# Reshaping a nanobody against a bacterial Ryr domain protein

The target is a ryanodine receptor Ryr domain-containing protein from Lachnospiraceae, or possibly one domain of it. The site is a largely helical surface with neighboring loops, and the binder is a 125-residue nanobody, numbered sequentially along its chain.

Target sequence: MVEKETEKLSDNMWKDLEQIAENVHNAWAQERLRQGWRYGSIYDRTDKTHPSLIPYGDLTELEKQVDRETALQVIRSLIRLGYRIEKE

Starting nanobody: QVQLVESGGGSVQAGGSLRLSCAASGNTDILAAMGWFRQGPGKEREGVASILLLLSTTYYTDSVKGRFTISQDNAKNTIYLQMNSLKPEDTAMYFCAGGFSGRFFVDDEDDVNYWGRGTQVTVSS

A model of the two together, with the target as the first chain:
Amino acid sequence: MVEKETEKLSDNMWKDLEQIAENVHNAWAQERLRQGWRYGSIYDRTDKTHPSLIPYGDLTELEKQVDRETALQVIRSLIRLGYRIEKE
Amino acid sequence: QVQLVESGGGSVQAGGSLRLSCAASGNTDILAAMGWFRQGPGKEREGVASILLLLSTTYYTDSVKGRFTISQDNAKNTIYLQMNSLKPEDTAMYFCAGGFSGRFFVDDEDDVNYWGRGTQVTVSS
């Protein structure tokens, strides 16, 4: 695929991308919490605090872009493996 | 596996410009983000700039905003760092970084999955 792969997503998939990005964030956050991490305004490996251990909706746009990229990379990988993705 | 190879380092006078390149090879489909870190004499390695490979969102450390520009050429699996208005404090070994996510700029270098060998940039007064 020579063009941007995001240009092929339907309007419905763009709406759903946000929900997928939230699920990506939640999975990451659940694992951090399980490992003993907690929210803190500053990232600290010793105290195990992380500023992104908050609900997805409260993340900055920059932080949300990280999760959106992960979701898009999974979708791109499926398309490159030959899958066709359709919503009912 | 992914291999990252930097180029474009060198010596310049203050106020000058350099353009760094980092070519990725191997199983590059697994990368979500690439970027640049640097390590100056006697200093810890720090993030400089990064880019999300599908969304093209860019991140910069404050000390380089307005002077450095990260970009990508997807056809060549390559990122670039255009460094303008260089200062002596920009003197450092510059490392290309790649990751399965862009979190290496948010968390720290612990989230980097692949490193290049580095290219030296020296800015004389």
């Amino acid at each position: 695929m020579v063009e941007k792969e995001t240009e092929k997503l339907s309007d419905n998939m763009w709406k759903d991308l946000e929900q997928i990005a939230e699920n990506v964030h939640n999975a990451w956050a659940q694992e951090r919490l399980r490992q003993g991490w907690r929210y803190g305004s500053i990232y600290d490996r010793t105290d195990k605090t992380h500023p992104s251990l908050i609900p997805y909706g409260d993340l900055t746009e920059l932080e949300k872009q990280v999760d959106r990229e992960t979701a898009l990379q999974v979708i791109r990988s499926l398309i490159r493996l030959g899958y066709r993705i359709e919503k009912e | 596996q992914v291999q990252l190879v930097e180029s474009g380092g060198g010596s310049v006078q203050a106020g000058g410009s350099l353009r760094l390149s980092c070519a990725a090879s191997g199983n590059t489909d697994i990368l979500a983000a690439m970027g640049w870190f640097r390590q100056g004499p006697g200093k810890e390695r720090e993030g400089v700039a990064s880019i999300l490979l599908l969304l093209s969102t860019t991140y910069y450390t404050d000390s380089v905003k307005g002077r450095f520009t990260i970009s990508q050429d997807n056809a060549k699996n390559t990122i670039y760092l255009q460094m303008n208005s260089l200062k002596p404090e920009d003197t450092a070994m510059y490392f290309c970084a790649g990751g399965f996510s862009g979190r290496f700029f948010v968390d720290d270098e612990d989230d980097v999955n692949y490193w290049g060998r580095g290219t030296q940039v020296t800015v004389s007064s």

Nothing here is measured: all structures and effects on binding are a model's predictions.

At the start, the binder's CDR1 meets target Q73, R76 and R80. Its CDR2 lays leucines around target E69, and its CDR3 reaches target W28, Y43, R45 and D67. Each round makes replacements in the incumbent, the best binder so far, and is compared with it.

## CDR2 and CDR3 across the site

Round 1 combines L55→I and D110→Y, and is expected to hurt. Isoleucine keeps leucine's contacts with target Q65, R68, E69 and L72. Tyrosine lies against target Y43 and R45 but cannot form aspartate's salt bridge to R45, a possible cost.

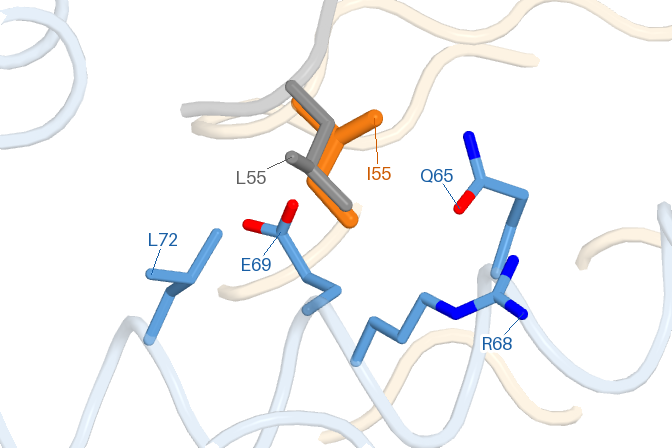
L55→I beside target Q65, R68, E69 and L72, with the old side chain gray, the new one orange and target residues blue. Dashes in these pictures mark polar contacts in a single prediction; the text follows the consensus of the predictions, so the two can differ.

In round 2, L52→I, R103→V and D108→W have a strongly negative predicted effect. The model cannot place this binder reliably. Binder R103 normally rests on target W28 and pairs with target D67, and valine has neither the reach nor the charge for that, though the other replacements may matter too.

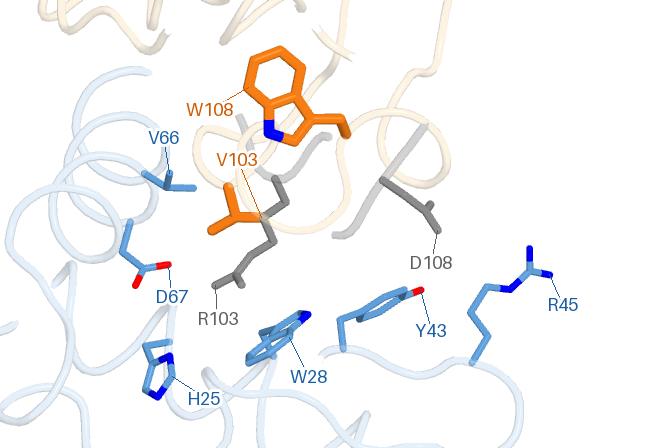
R103→V and D108→W, overlaid on the incumbent's pose, near target W28, Y43, R45 and D67.

Round 3 tries R103→I with D107→Y and is computed to be very unfavorable. Again no dependable complex emerges. Since binder D107 only grazes target Y43, removal of the arginine is the likelier cause.

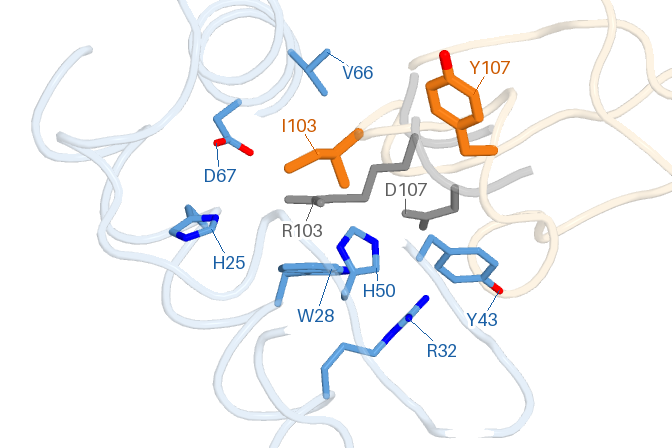
R103→I and D107→Y near target W28, Y43, H50 and D67.

With L55→I and D107→E in round 4, the modelled interaction gets weaker. Isoleucine again preserves the contacts, glutamate finds no lasting partner, and binder L52 adds target V66. These contacts do not explain the decline, but the replacement shared with round 1 suggests that branching near the backbone suits position 55 poorly.

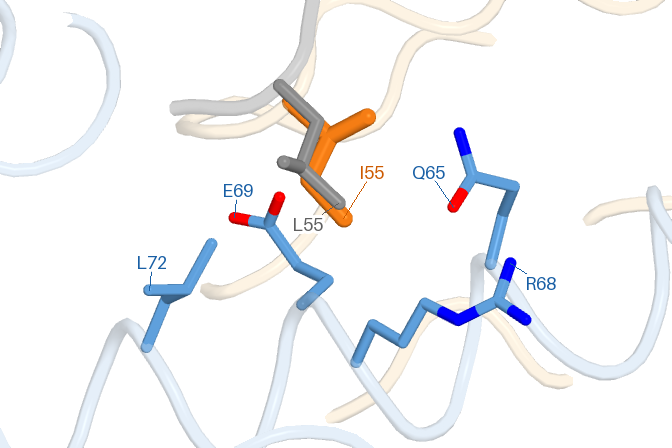
L55→I among target Q65, R68, E69 and L72.

Round 5 brings L55→N, S101→G, D107→W and D110→G, predicted to be severely damaging. The binder's placement becomes uncertain. Asparagine puts a polar group where leucine covers target L72, while glycine at 110 removes the charge that pairs with target R45. Either could contribute.

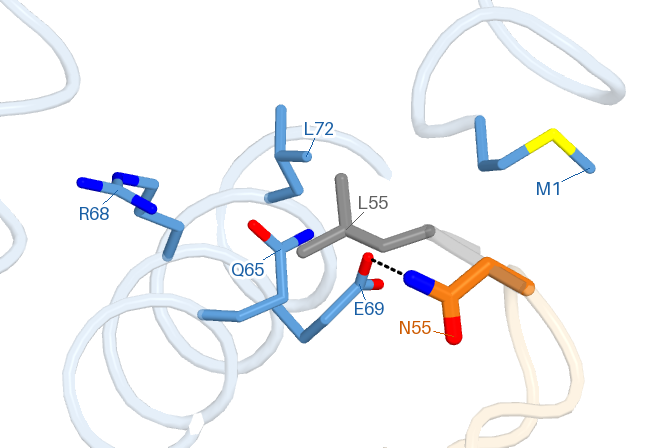
L55→N with target Q65, R68, E69 and L72.

L52→H, L55→S, Y59→F and D107→H, in round 6, are expected to hurt badly. No trustworthy pose is found. Binder Y59 and D107 make only glancing contacts, so suspicion falls on the two leucines, whose nonpolar cover over target Q65 and E69 gives way to polar groups.

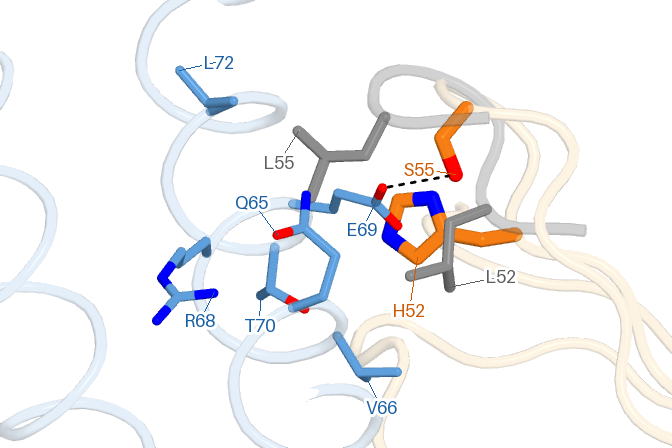
L55→S and L52→H around target Q65, V66, E69 and L72.

## The leucines around target E69

Round 7 makes L52→M, L54→I, Y59→V and R103→K, and the predicted effect is negative. Methionine adds target V66, isoleucine keeps its predecessor's partners, and valine settles against target L62. Lysine retains the salt bridge to target D67 and hydrogen-bonds to target H25. Binder T57 loses its packing with target Q65, but otherwise the contacts offer little explanation.

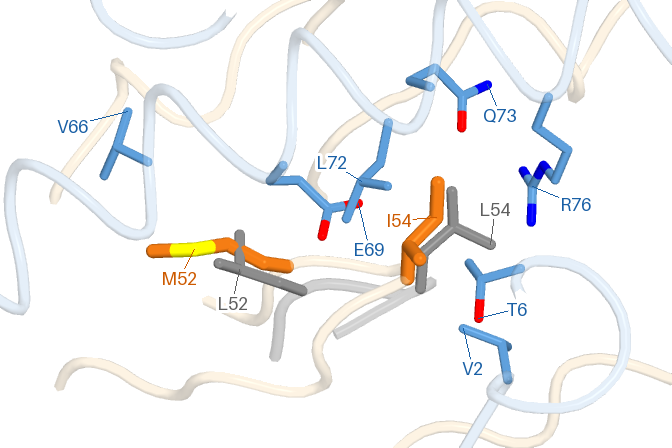
L54→I and L52→M near target V66, E69, L72, Q73 and R76.

Round 8 pairs L52→I with L55→M and is computed to be highly unfavorable. Both side chains remain hydrophobic, yet the model finds no convincing docked arrangement. The surface around target Q65 and E69 apparently selects for shape as well as nonpolar character.

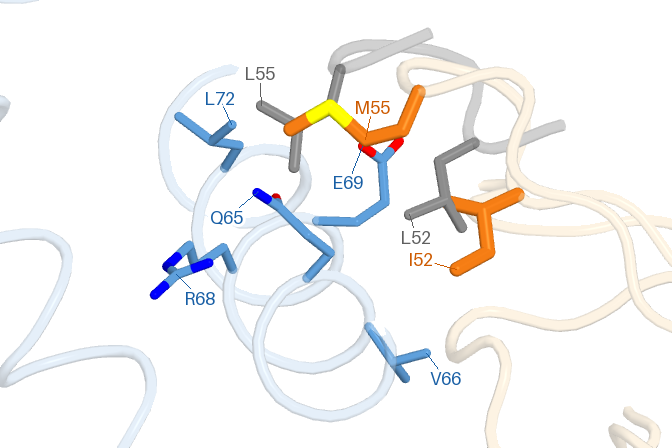
L55→M and L52→I beside target Q65, R68, E69 and L72.

After L52→V, L53→R, L54→W and Y59→V in round 9, the modelled interaction gets much weaker. The shorter valine at 52 loses target Q65, as does the hydrogen bond from binder T57. Position 53 loses its backbone hydrogen bond to target E69, while tryptophan reaches only leucine's old partners. The loop's grip seems to loosen.

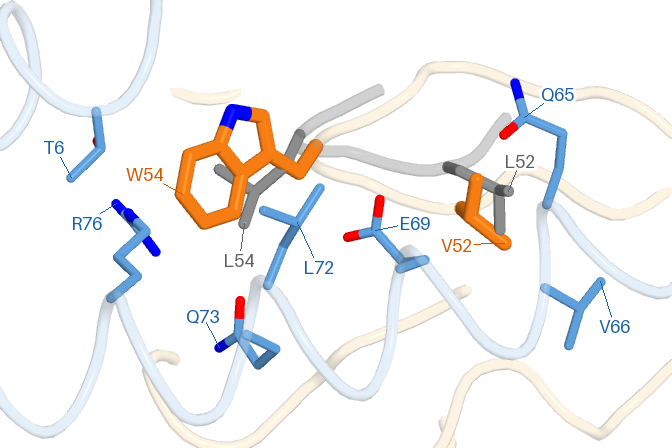
L54→W and L52→V with target Q65, E69, L72, Q73 and R76.

Round 10 introduces D29→S, L55→A and D107→P, predicted to be very damaging. Serine gives up the salt bridge to target R80 and the backbone bond to target R76. Alanine keeps the backbone bond to target E69 but is too short to cover Q65, R68 and L72. Proline, like aspartate, only brushes target Y43. Lost contact in both CDR1 and CDR2 probably explains the result.

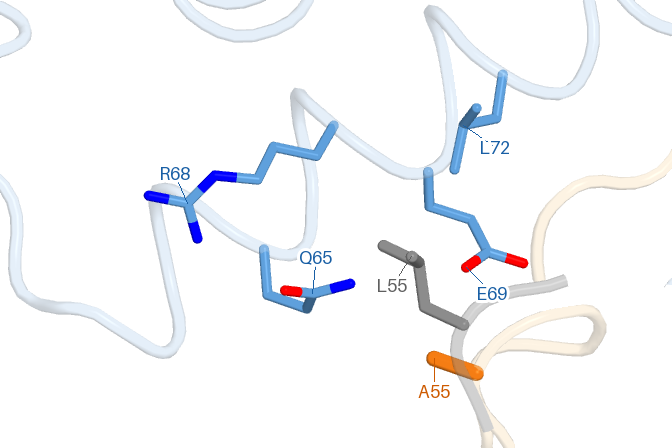
L55→A facing target Q65, R68, E69 and L72.

In round 11, A32→S, A33→G, L54→V and R103→Y are expected to hurt considerably. Serine loses alanine's snug contact with target Q73, valine falls short of target R76, and position 33 stays uninvolved. Tyrosine still lies on target W28 but offers D67 a neutral hydrogen bond instead of a salt bridge. Several losses may add up, and the starting design remains the incumbent.

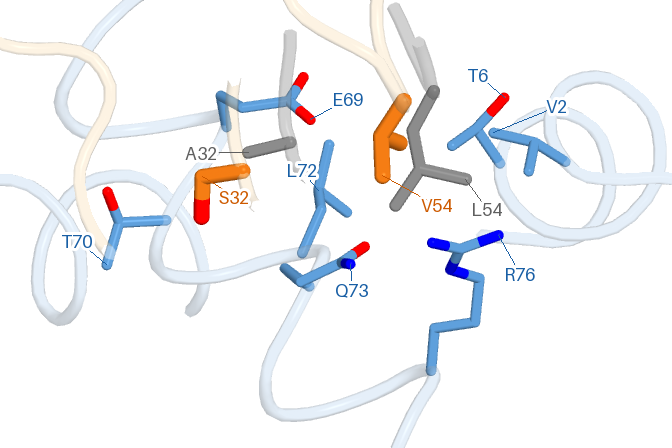
L54→V and A32→S near target E69, T70, Q73 and R76.

## CDR3 and the CDR1 edge

Round 12 tries F105→L and D108→E, and the predicted effect is positive. Leucine brushes target L62 where phenylalanine has no regular partner, while glutamate loses aspartate's contact with target Y43. That hardly explains a gain, although the loop may sit more comfortably. Both replacements enter the incumbent.

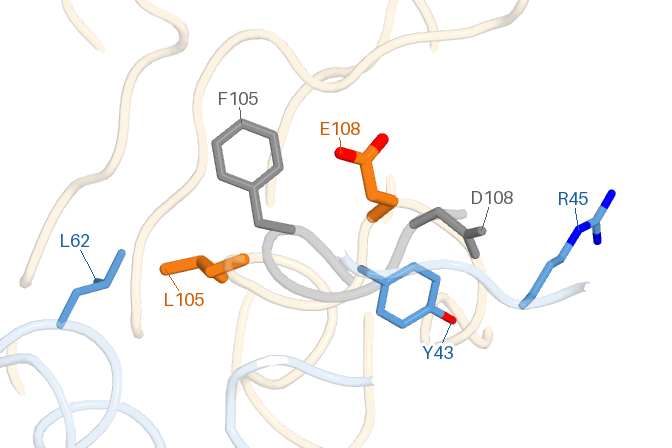
D108→E and F105→L near target Y43, R45 and L62.

Round 13 adds D29→F, L54→I, F100→R and V106→Y, which are predicted to be advantageous. Phenylalanine trades the salt bridge to target R80 for packing across target S77, R80 and L81, and the CDR1 backbone gains hydrogen bonds to target Q73. Tyrosine extends valine's contact with target L62 and E63 to V66 and hydrogen-bonds to the target backbone. Isoleucine loses target V2, and arginine only skims target Q73.

The aromatic rings plausibly help by covering more surface, but no replacement is tested alone. All four are carried forward.

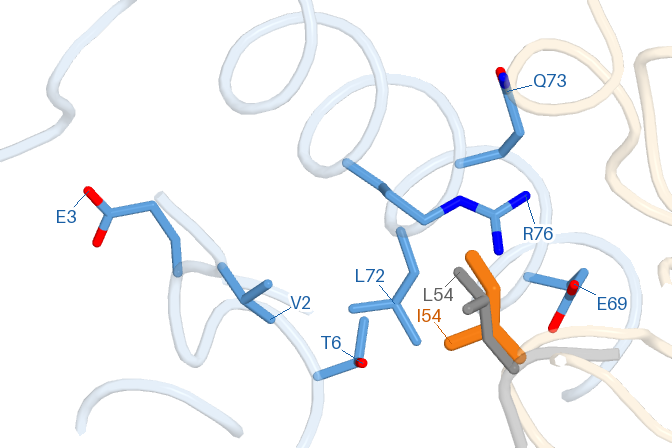
L54→I among target V2, E69, L72, Q73 and R76.

## Around target Q65

Round 14, with L55→E and D110→L, is computed to be unfavorable. Glutamate loses target R68 and brings a negative charge close to target E69, where repulsion is likely. Leucine at 110 rests against target W37 and R45 but forfeits the salt bridge to R45 and a hydrogen bond to target Y43.

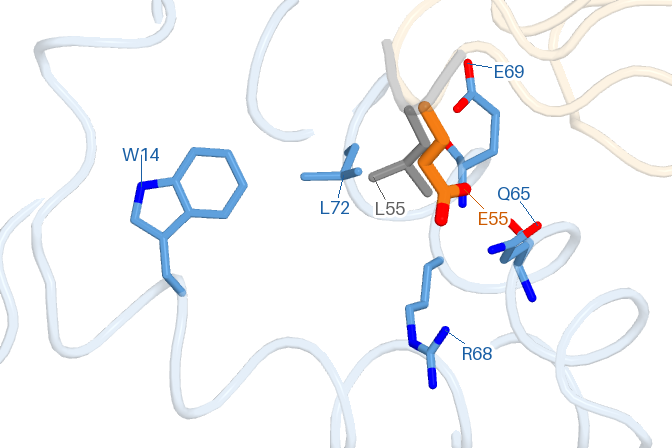
L55→E beside target Q65, R68, E69 and L72.

With T57→Y, G102→L, L105→I and E108→F in round 15, the modelled interaction gets far weaker. Tyrosine touches target L62 and Q65 but loses threonine's hydrogen bond to Q65. Leucine at 102 loses glycine's backbone bond to target T70, and isoleucine shifts from target V66 to L62. Binder E108, which by now engages target Y43 and H50, gives way to a ring with no stable partner. Added bulk does not seem to make up for lost hydrogen bonds.

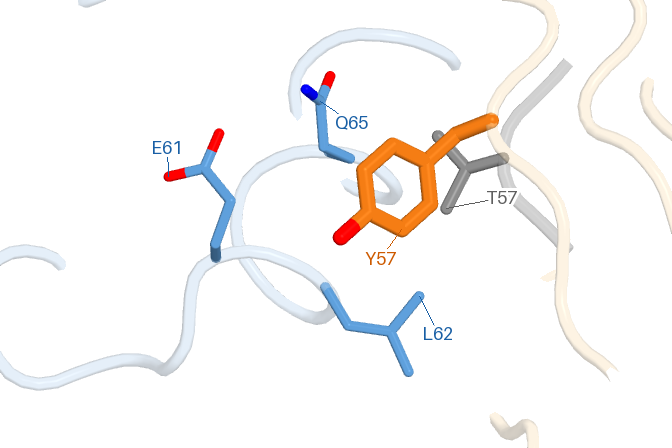
T57→Y near target E61, L62 and Q65.

Round 16 makes L52→Q, L53→Y and T58→E, and is expected to hurt. Glutamine adds a hydrogen bond to the backbone of target Q65, tyrosine adds one to target R76, and glutamate stays unengaged. Meanwhile CDR1 loses backbone bonds to target Q73 and its contact with L81, so local gains may come at a neighboring loop's expense.

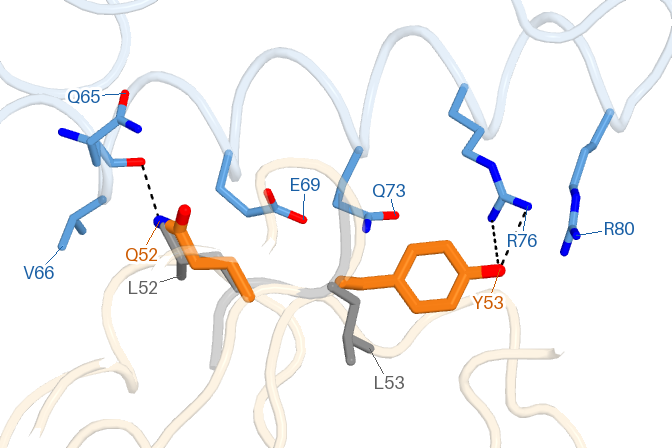
L52→Q and L53→Y with target Q65, E69, R76 and R80.

L52→K and L55→K, in round 17, are predicted to be severely damaging. The model no longer settles on a binding position. Lysine might seem a natural partner for target E69, but these positions appear to need leucine's fit, and target R68 is close enough to oppose added positive charge.

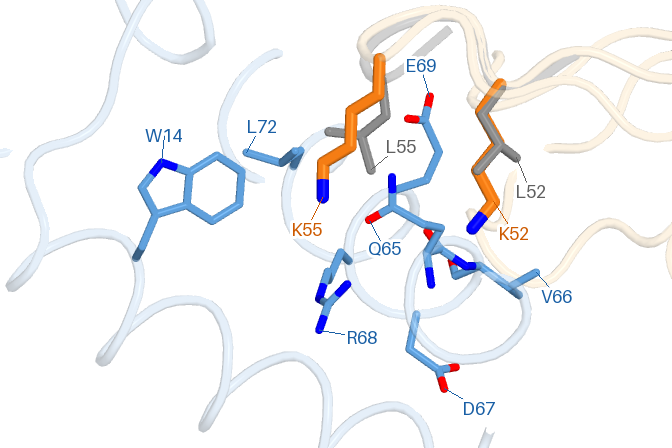
L55→K and L52→K, overlaid on the incumbent's pose, near target Q65, R68, E69 and L72.

## The surface near target R32 and Y43

Round 18 combines F104→M, D111→E and V112→Y, and is computed to be favorable. The longer glutamate keeps the salt bridge to target R32 and also hydrogen-bonds to target W28. Positions 104 and 112 make no sustained target contact before or after. Binder Y106 moves from target L62 toward Y43, while binder L105 takes up target L62 and E63. Either glutamate's reach or this rearrangement could be responsible, and all three replacements join the incumbent.

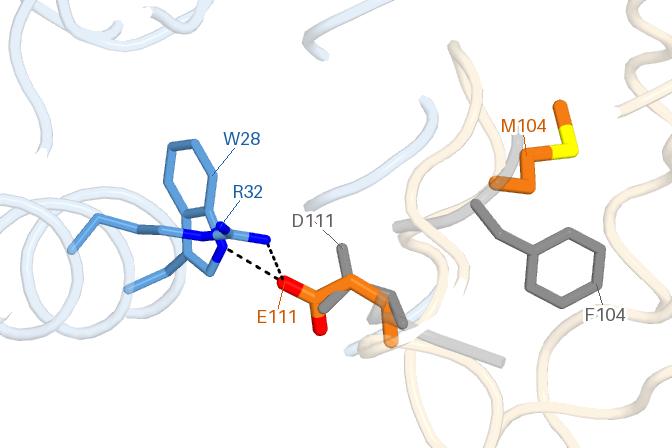
D111→E and F104→M with target W28 and R32.

In round 19, A32→S, I54→V, Y106→V and E108→D have a strongly negative predicted effect. Serine and the valine at 54 both loosen contact with target Q73. Valine at 106 loses tyrosine's packing with target Y43, H50 and P51 and its hydrogen bond to E63. Aspartate keeps its polar links to target R32 and H50 but no longer lies against H50. These side chains probably leave too much surface uncovered.

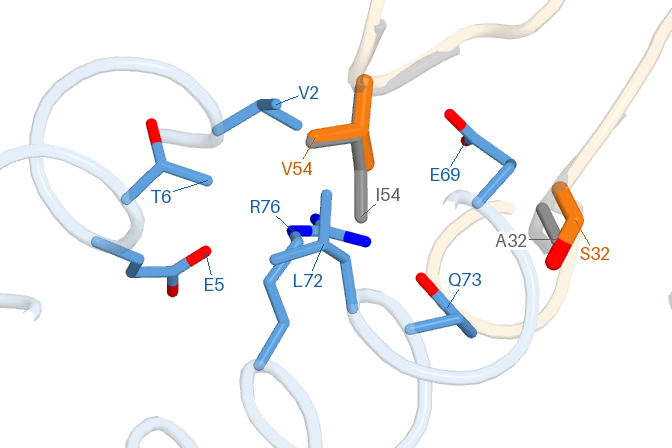
I54→V and A32→S near target V2, E69, L72, Q73 and R76.

## What the target asks of a binder

The best design is the incumbent from round 18, which also carries the replacements of rounds 12 and 13. Its interface is confidently modelled, and it is predicted to bind far better than the start.

Final nanobody: QVQLVESGGGSVQAGGSLRLSCAASGNTFILAAMGWFRQGPGKEREGVASILLILSTTYYTDSVKGRFTISQDNAKNTIYLQMNSLKPEDTAMYFCAGGRSGRMLYDEEDEYNYWGRGTQVTVSS

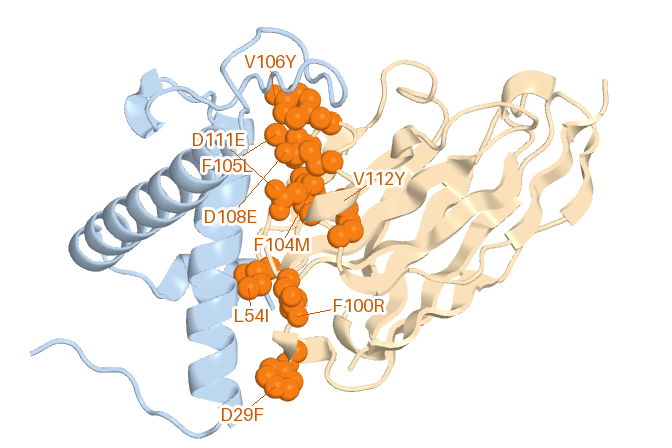
The final complex, with the target pale blue, the binder pale orange and side chains that differ from the start as orange spheres.

Because replacements always come in groups, preferences at single positions are inferences. In CDR2, the predictions favor backbone hydrogen bonds from binder positions 53 to 55 to target E69, surrounded by nonpolar side chains: leucine at 52, 53 and 55, and isoleucine or leucine at 54. Binder T57 supplies a hydrogen bond to target Q65. In CDR1, they favor phenylalanine at 29 over target S77, R80 and L81, alanine at 32 against Q73, and backbone bonds to Q73 and R76.

In CDR3, they favor glycine at 102 beside target T70 and arginine at 103 against W28 and D67. Leucine at 105 covers target L62 and V66, and tyrosine at 106 covers Y43, H50 and P51. Acidic side chains at 108, 110 and 111 pair with target R32, with the glutamates at 108 and 111 also hydrogen-bonding to H50 and W28.

The predictions argue against valine at 54, serine at 32, and loss of charge at 103 or 110. Most consistently, they disfavor replacing binder L52 or L55: every variant that does so is predicted to bind less well, even when the new side chain is also hydrophobic.